Researcher: The surface this nanobody covers on futalosine hydrolase is a patch where a helix near the C-terminus meets neighbouring strands and loops.

The target sequence is: MKILFVAATCFELKLFLENLEEIEGENSPVSHYRWHDLEIDLIVTGVGLSFTTYHLTRLLQKEKYDLVINAGIAGSFYDELSIGTVVNITSEQFGDLGIEEPGGFKTLFQAGFLKEDQFPFQGGKLLNPHFNESIELPNVNGLSVNVSHGCDETIDKLKINFDADVESMEGAAVFYVCLMEDVPFLEIRAISNFVESRDTTKWDIPTALENLTDELLKILRNFATVPQIS

The starting nanobody is: QVQLVESGGALVQPGGSLRLSCAASGRTFSINQMRWYRQAPGKEREWVAYIIFLLDLKLYEDSVKGRFTISRDDARNTVYLQMNSLKPEDTAVYYCAAVDLERDDVYVYWGQGTQVTVSS

The predicted pose of the binder on its target:
């Protein structure tokens, strides 16, 4: 079984990768790992929707993967999703893809450039069709943005306009590409901060990455076969 | 604690179809994968198809891809192998296996097997 991990930065998965056996070879475009009987490749795409879309699409044209896992950190819109919580993101939306008018922001769907049920969209959302109850994590709705928000007025508008629990800068690109390429996928993120006024000293990235690592290893055990030595 | 019972093995002509069943019973709550293997006479047991319950992910060995389909019925704790366009080289004893991943251990439970013979 061959799994592709997608991350914006190598730092987000460093602790996780320390649990894997690194395989010698070319580290471009992917780095190669093994965990039990699992082959694991890592692609680091850079931060943002455009970079993620480009690099992931090109890779999926050249290599076949049984599963794509997008992993990293996220901001929470709500206090109920506290720092250090690991979540399974089951839907994504583009948070800043639209038209600003005097009456406010309109999505491409609200402006009539896309139909809400135009593949791969359903009700204007990207849904994970492989969602099931076997993942023992909170299931949440994601919002992907090109601008990390730190203004209270802008954040309030996002909460009104979108049904989203968490914010990232890559998730919707991974959903879009994997749906278009018909590849199974997950988006697993740890809450590192609340989406609020910019104060990165309140962020807890070390706790988020430790918890992310633990949950990613737990997920990987579902795919591994370790022969029982008799 | 987990019992697997295969059924549906038969003699079939080349190009024919057959459906195998594997019913699981007992302590099944920690089973996260079910698999089909086959063993031809004088050969080692080889992988045929996997179903991983997380995401309902299905994997096939290259020689059976497009001809065989694995599926499950969660309500009955049963996994199926639909075998189409059967060839003489598909002749084997087919085994069901269930994978139980505990925190520190991996357990594999085996059925008794069911004979499939593809012959004119």
């Amino acid at each position: 079984m061959k799994i592709l991990f997608v991350a914006a930065t190598c730092f987000e998965l460093k602790l996780f990768l320390e649990n894997l056996e690194e395989i010698e070879g070319e580290n471009s475009p992917v780095s190669h790992y093994r965990w039990h009987d699992l082959e694991i490749d890592l692609i680091v795409t850079g931060v943002g929707l455009s970079f993620t879309t480009y690099h992931l699409t090109r890779l999926l044209q050249k290599e076949k993967y049984d599963l794509v896992i997008n992993a990293g950190i996220a901001g929470s819109f709500y206090d109920e999703l506290s720092i250090g919580t690991v979540v399974n993101i089951t839907s994504e939306q583009f948070g800043d893809l639209g038209i600003e008018e005097p009456g406010g922001f309109k999505t491409l769907f609200q402006a009539g450039f896309l139909k809400e049920d135009q593949f791969p969209f359903q009700g204007g959302k990207l849904l994970n069709p492989h969602f099931n109850e076997s993942i023992e994590l909170p299931n949440v709705n994601g919002l992907s943005v090109n601008v990390s928000h730190g203004c209270d007025e802008t954040i309030d508008k996002l909460k009104i306009n979108f049904d989203a629990d968490v914010e990232s800068m890559e998730g919707a690109a991974v959903f879009y590409v994997c749906l278009m390429e018909d590849v199974p996928f997950l988006e697993i993120r740890a809450i590192s901060n609340f989406v609020e006024s910019r104060d990165t000293t309140k962020w807890d990235i070390p706790t988020a990455l430790e918890n992310l690592t633990d949950e990613l290893l737990k997920i990987l055990r579902n795919f591994a076969t370790v022969p029982q030595i008799s | 604690q987990v019992q697997l019972v295969e059924s549906g093995g038969a003699l079939v002509q080349p190009g024919g179809s057959l459906r195998l069943s594997c019913a699981a019973s007992g302590r099944t709550f920690s089973i996260n994968q079910m698999r089909w293997y086959r063993q031809a006479p004088g050969k080692e047991r080889e992988w045929v198809a996997y179903i991983i319950f997380l995401l309902d992910l299905k994997l096939y060995e290259d020689s059976v891809k497009g001809r065989f389909t694995i599926s499950r019925d969660d309500a009955r704790n049963t996994v199926y192998l639909q075998m189409n366009s059967l060839k003489p080289e598909d002749t084997a004893v087919y085994y069901c296996a269930a994978v139980d991943l505990e925190r520190d251990d991996v357990y594999v439970y085996w059925g008794q097997g069911t004979q499939v013979t593809v012959s004119s």

How should I read the changes?

Modeller: Every structure and every effect on binding here is a computed estimate, with no experimental test behind it. Each variant is built from the best design so far and compared with it. Numbering runs sequentially along each chain and follows no antibody scheme.

Researcher: In the binder's CDR2, L55 rests against target L67, H130 and L186. What does L55F do?

Modeller: Predicted affinity falls, so leucine stays. The variant has no reliable placement on the target, leaving its contacts unknown. A rigid aromatic ring may be too bulky here.

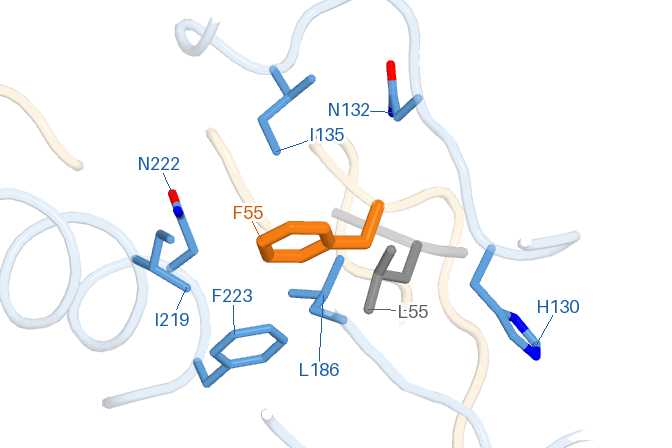
L55F near target H130, L186 and F223, with the old side chain gray, the new one orange and target residues blue. Here and below, any dashes link polar atoms that lie close in one sampled model; the description keeps to bonds found in a majority of the models.

Researcher: Binder Q33, in CDR1, hydrogen-bonds to the backbone of target N222 and A224. Binder L59 touches target M1 and D66, and binder V99 touches target T225. What about Q33V, L59I and V99H together?

Modeller: The combination ranks worse and is dropped. Its binding position is uncertain. Valine cannot make glutamine's side-chain hydrogen bonds, a plausible cost, but any of the three changes could be responsible.

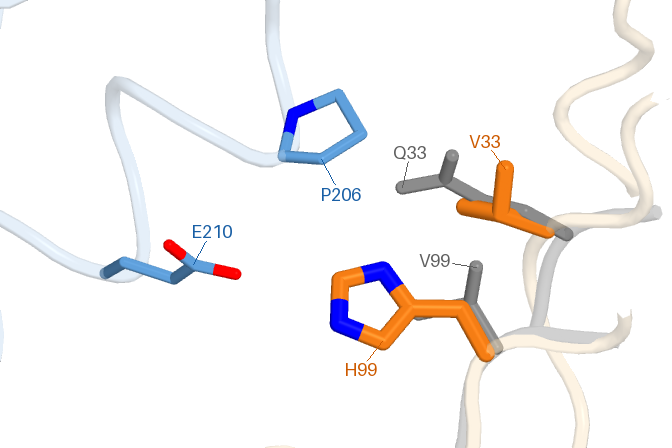
Q33V and V99H, shown with target P206 and E210.

Researcher: Binder L54 contacts target S134, I135, N222 and F223; binder L57 contacts target M1, P184 and F223; and binder Y107 grazes target Q228. How do L54F, L57K and Y107L fare?

Modeller: This variant is predicted to bind more weakly and is set aside. No dependable complex emerges. Extra bulk or a charge beside the target's hydrophobic F223 could be costly, though the effects cannot be separated.

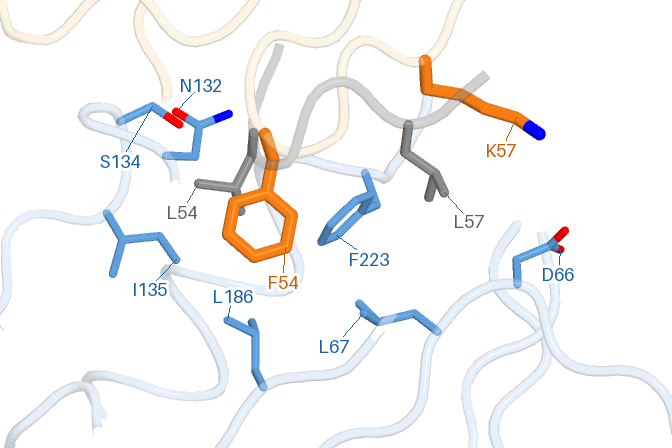
L54F and L57K, with target L67, S134, I135 and F223.

Researcher: Suppose L55F and L57K, at those same hydrophobic contacts, come with V106L in CDR3, where valine touches target V226?

Modeller: Computed binding goes down, and the starting design stands. The new contacts cannot be trusted. L55F is unfavorable alone and might suffice to explain this, so we learn little about its companions.

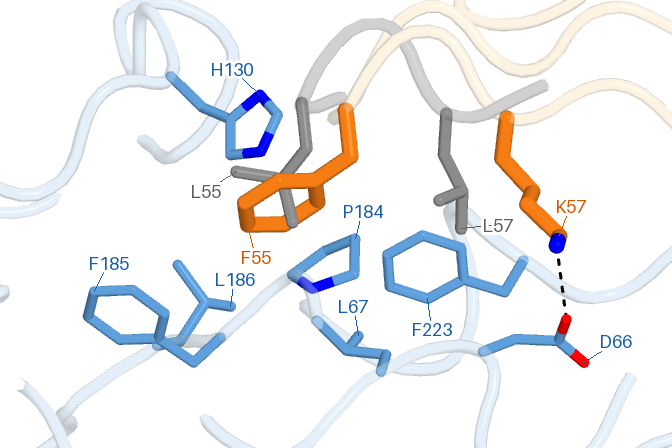
L55F and L57K, with target L67, H130, P184 and L186.

Researcher: And L55T, putting a smaller residue where leucine meets target L67, H130 and L186?

Modeller: It is predicted to diminish binding, with no clear docking position, so L55 remains. Threonine is shorter and more polar. Since phenylalanine also loses, the site seems to favor leucine's shape as well as its hydrophobicity.

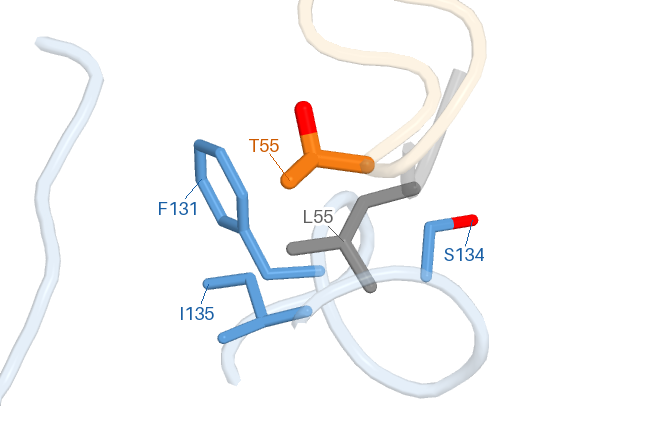
L55T, shown with target F131, S134 and I135.

Researcher: What about V106L alone, replacing the valine next to target V226?

Modeller: Predicted affinity rises, and V106L is carried forward. Leucine reaches target H36, R221, A224 and T225. That broader packing probably outweighs a lost hydrogen bond between binder R35 and target T225. A useful change can thus hide within a losing combination.

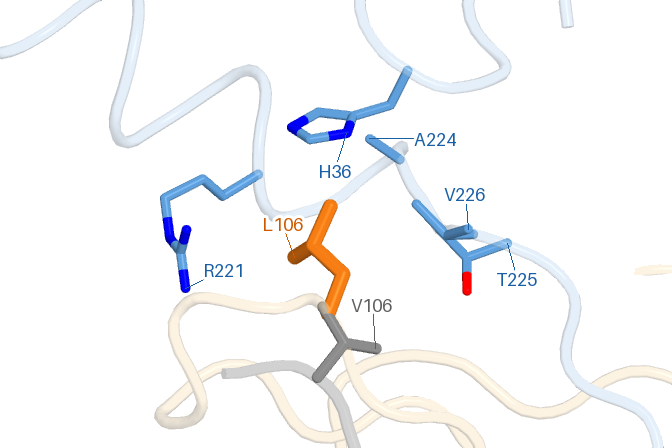
V106L, with target H36, R221, A224, T225 and V226.

Researcher: Binder I52, in CDR2, lies against target M1 and F223. What happens with I52V?

Modeller: It ranks better and joins V106L in the best design so far. Valine, one carbon smaller, keeps the contact with F223 and gives up M1. The contacts alone do not explain the gain.

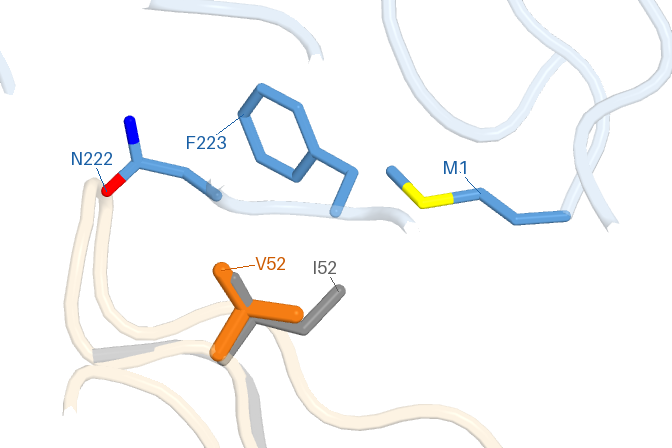
I52V, with target M1, N222 and F223.

Researcher: Its neighbour F53 only brushes target S134 in this design. What does F53H do?

Modeller: Computed binding goes down sharply, so phenylalanine is retained. The binder cannot be placed with confidence. So light a contact does not account for this; perhaps the phenyl ring supports the shape of CDR2 in a way that the more polar histidine cannot.

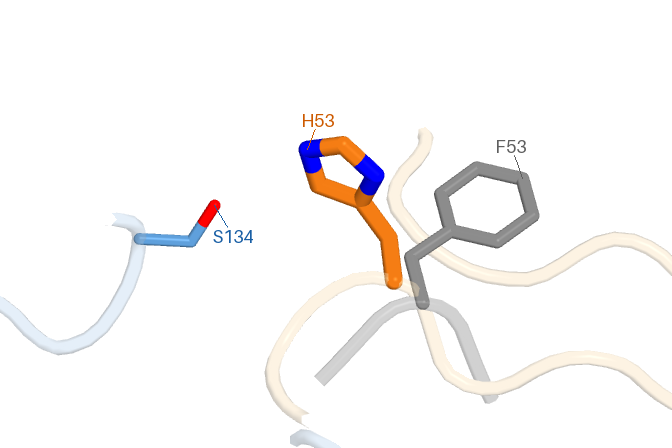
F53H, shown with target S134.

Researcher: In CDR1, binder N32 hydrogen-bonds to target N222. How does N32K compare?

Modeller: The variant is predicted to bind more tightly, and K32 is kept. Lysine lies against N222 without that hydrogen bond. In CDR3, binder D104 gains contact with target R221, while binder L101 and R103 lose backbone hydrogen bonds to it, and L101 leaves target N222. The benefit may come from this wider rearrangement.

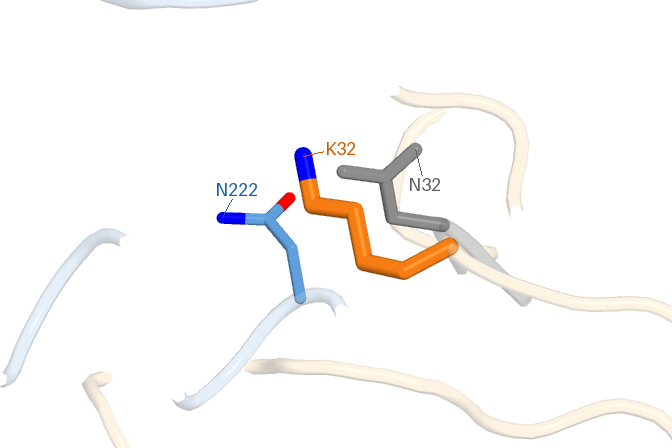
N32K, shown with target N222.

Researcher: With binder D104 now against target R221, what comes of D104E?

Modeller: Predicted affinity falls steeply, so D104 stays. Glutamate hardly meets R221. Binder K32 loses contact with target N222, and binder Q33 with target F223, although binder V52 and L101 gain contacts along that helix. The charge is unchanged, so the extra length probably shifts how the loops sit.

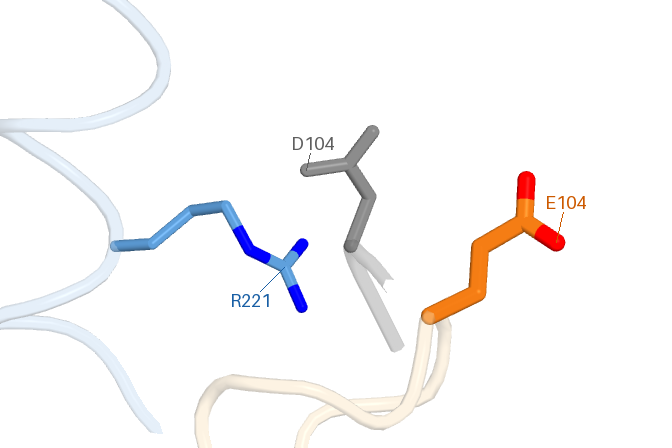
D104E, shown with target R221.

Researcher: Binder V52 touches target F223. What about V52L?

Modeller: It ranks far worse, yields no trustworthy arrangement and is discarded. Valine outranks both isoleucine and leucine, which suggests limited room and a preference for a small side chain branched close to the backbone.

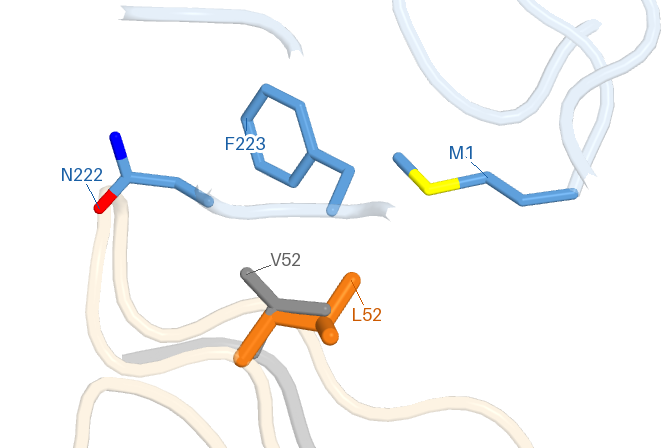
V52L, with target M1, N222 and F223.

Researcher: What if K32L replaces the binder's lysine lying against target N222?

Modeller: That is predicted to diminish binding greatly, and lysine remains. The resulting interface is too uncertain to read. Leucine lacks both lysine's reach and the polar end that lysine and asparagine offer, and either could matter here.

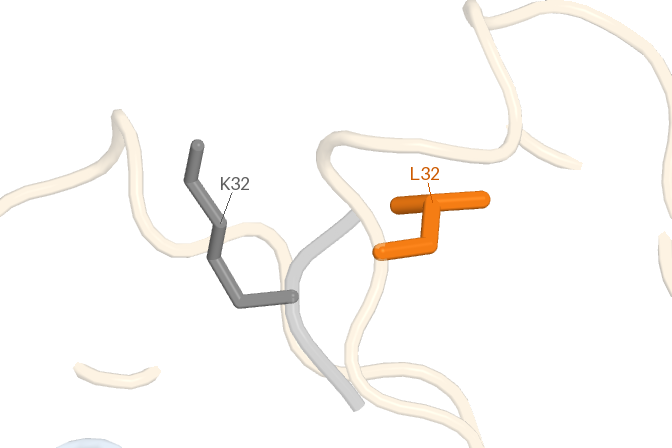
K32L, with no target residue near enough to be drawn.

Researcher: Binder L54 sits among target S134, I135, N222 and F223. How does L54S fare?

Modeller: The variant is predicted to bind much more weakly, so L54 is kept. There is no convincing bound position. A small, polar serine would probably leave the hydrophobic surface of I135 and F223 poorly covered.

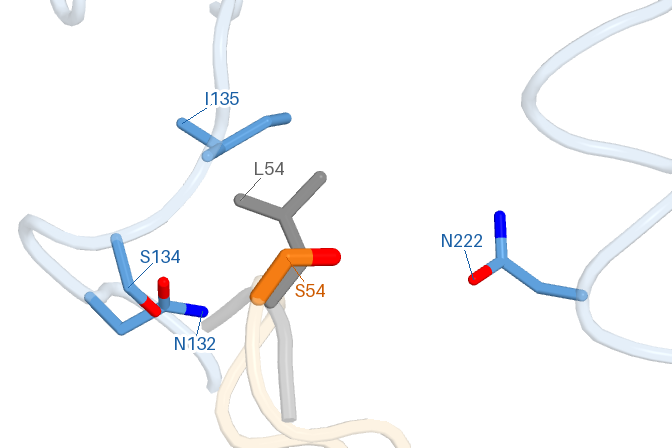
L54S, with target N132, S134, I135 and N222.

Researcher: Binder S30, in CDR1, makes no consistent contact with the target. What does S30T do?

Modeller: Computed binding is essentially unchanged, and the best design so far keeps serine. Threonine finds no lasting contact either, as one might expect of a conservative swap outside the interface.

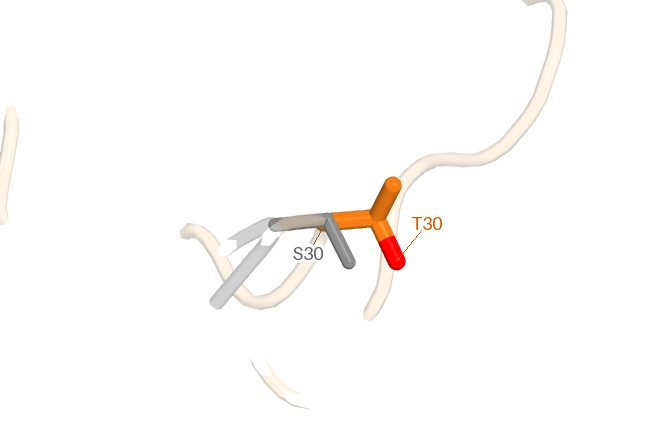
S30T, with no target residue close enough to show.

Researcher: Consider F29S in CDR1 with L101V and D105E in CDR3. Binder L101 touches target R221, while the other two have no regular partner on the target.

Modeller: Together they are predicted to boost binding, and all three are carried forward. V101 still meets R221, and S29 and E105 remain without stable contacts. Binder D104 gains a backbone hydrogen bond to target R221, and packing increases between binder Q33 and target N222, and between binder L106 and target H36. The loops may settle more favorably, but no single change can take the credit.

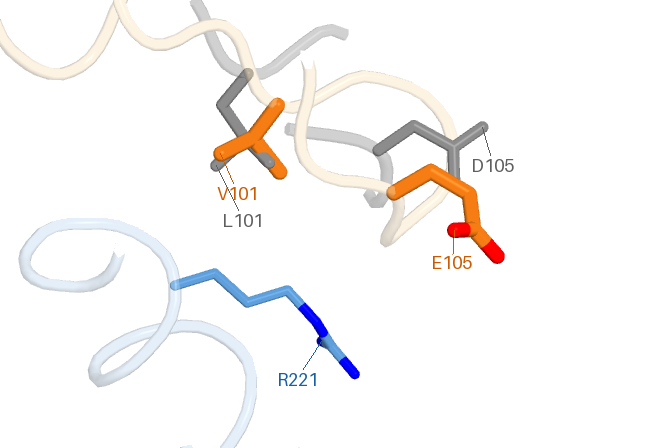
L101V and D105E, shown with target R221.

Researcher: Binder K32 still rests on target N222. What about K32Y?

Modeller: Predicted affinity falls a long way, so lysine stays. Tyrosine also touches N222, but binder D104 loses its backbone hydrogen bond to target R221. As lysine outranks asparagine, leucine and tyrosine, its combination of length, flexibility and charge may be what suits this position.

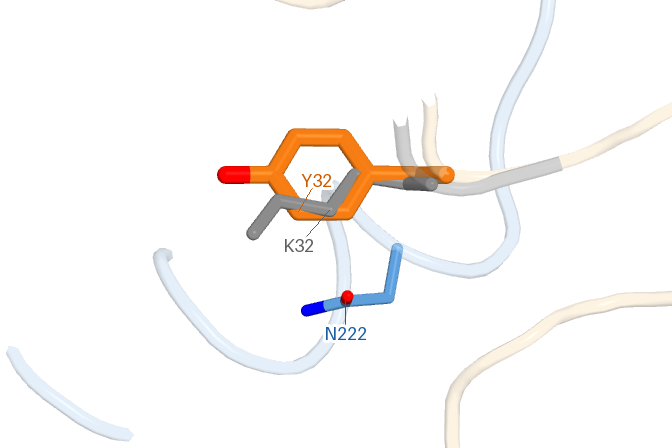
K32Y, shown with target N222.

Researcher: Which design is best overall?

Modeller: The one carrying F29S, N32K, I52V, L101V, D105E and V106L. It ranks far better than the start, and its interface is predicted with confidence.

Its sequence is: QVQLVESGGALVQPGGSLRLSCAASGRTSSIKQMRWYRQAPGKEREWVAYIVFLLDLKLYEDSVKGRFTISRDDARNTVYLQMNSLKPEDTAVYYCAAVDVERDELYVYWGQGTQVTVSS

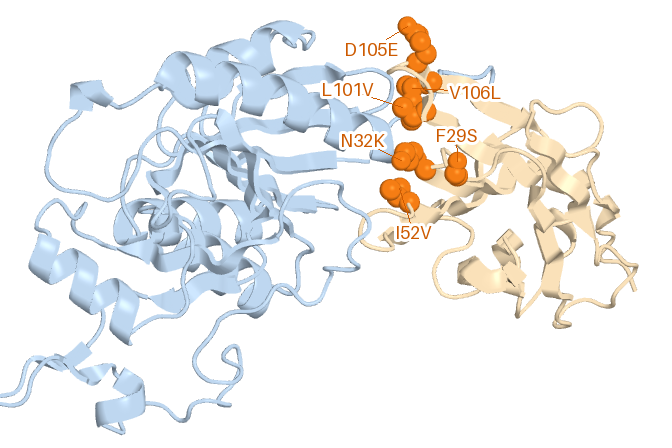
The whole final complex, with the target pale blue, the binder pale orange and side chains that differ from the start as orange spheres.

Researcher: What does this target want from a binder?

Modeller: The predictions favor closely fitted aliphatic side chains in CDR2. Binder V52, L54 and L57 gather around target F223, binder L55 covers target L67, H130 and L186, and binder L59 meets target M1 and D66. Phenylalanine is preferred to histidine at binder position 53, which makes a backbone hydrogen bond to target N132.

Along the end of the helix, they favor polar partners: binder K32 against target N222, binder Q33 hydrogen-bonding to the target backbone from N222 to A224, and the short acidic D104 in a salt bridge with target R221. Binder R35 forms another with target D37. At binder position 106, leucine spreads across target H36, R221 and A224 to V226.

The predictions argue against enlarging binder position 52, putting serine at 54, using an aromatic or small polar residue at 55, lengthening the acid at 104, or placing leucine or tyrosine at 32. Size appears to matter as much as chemical class, since a single added carbon raises predicted affinity at 106 and lowers it sharply at 52 and 104.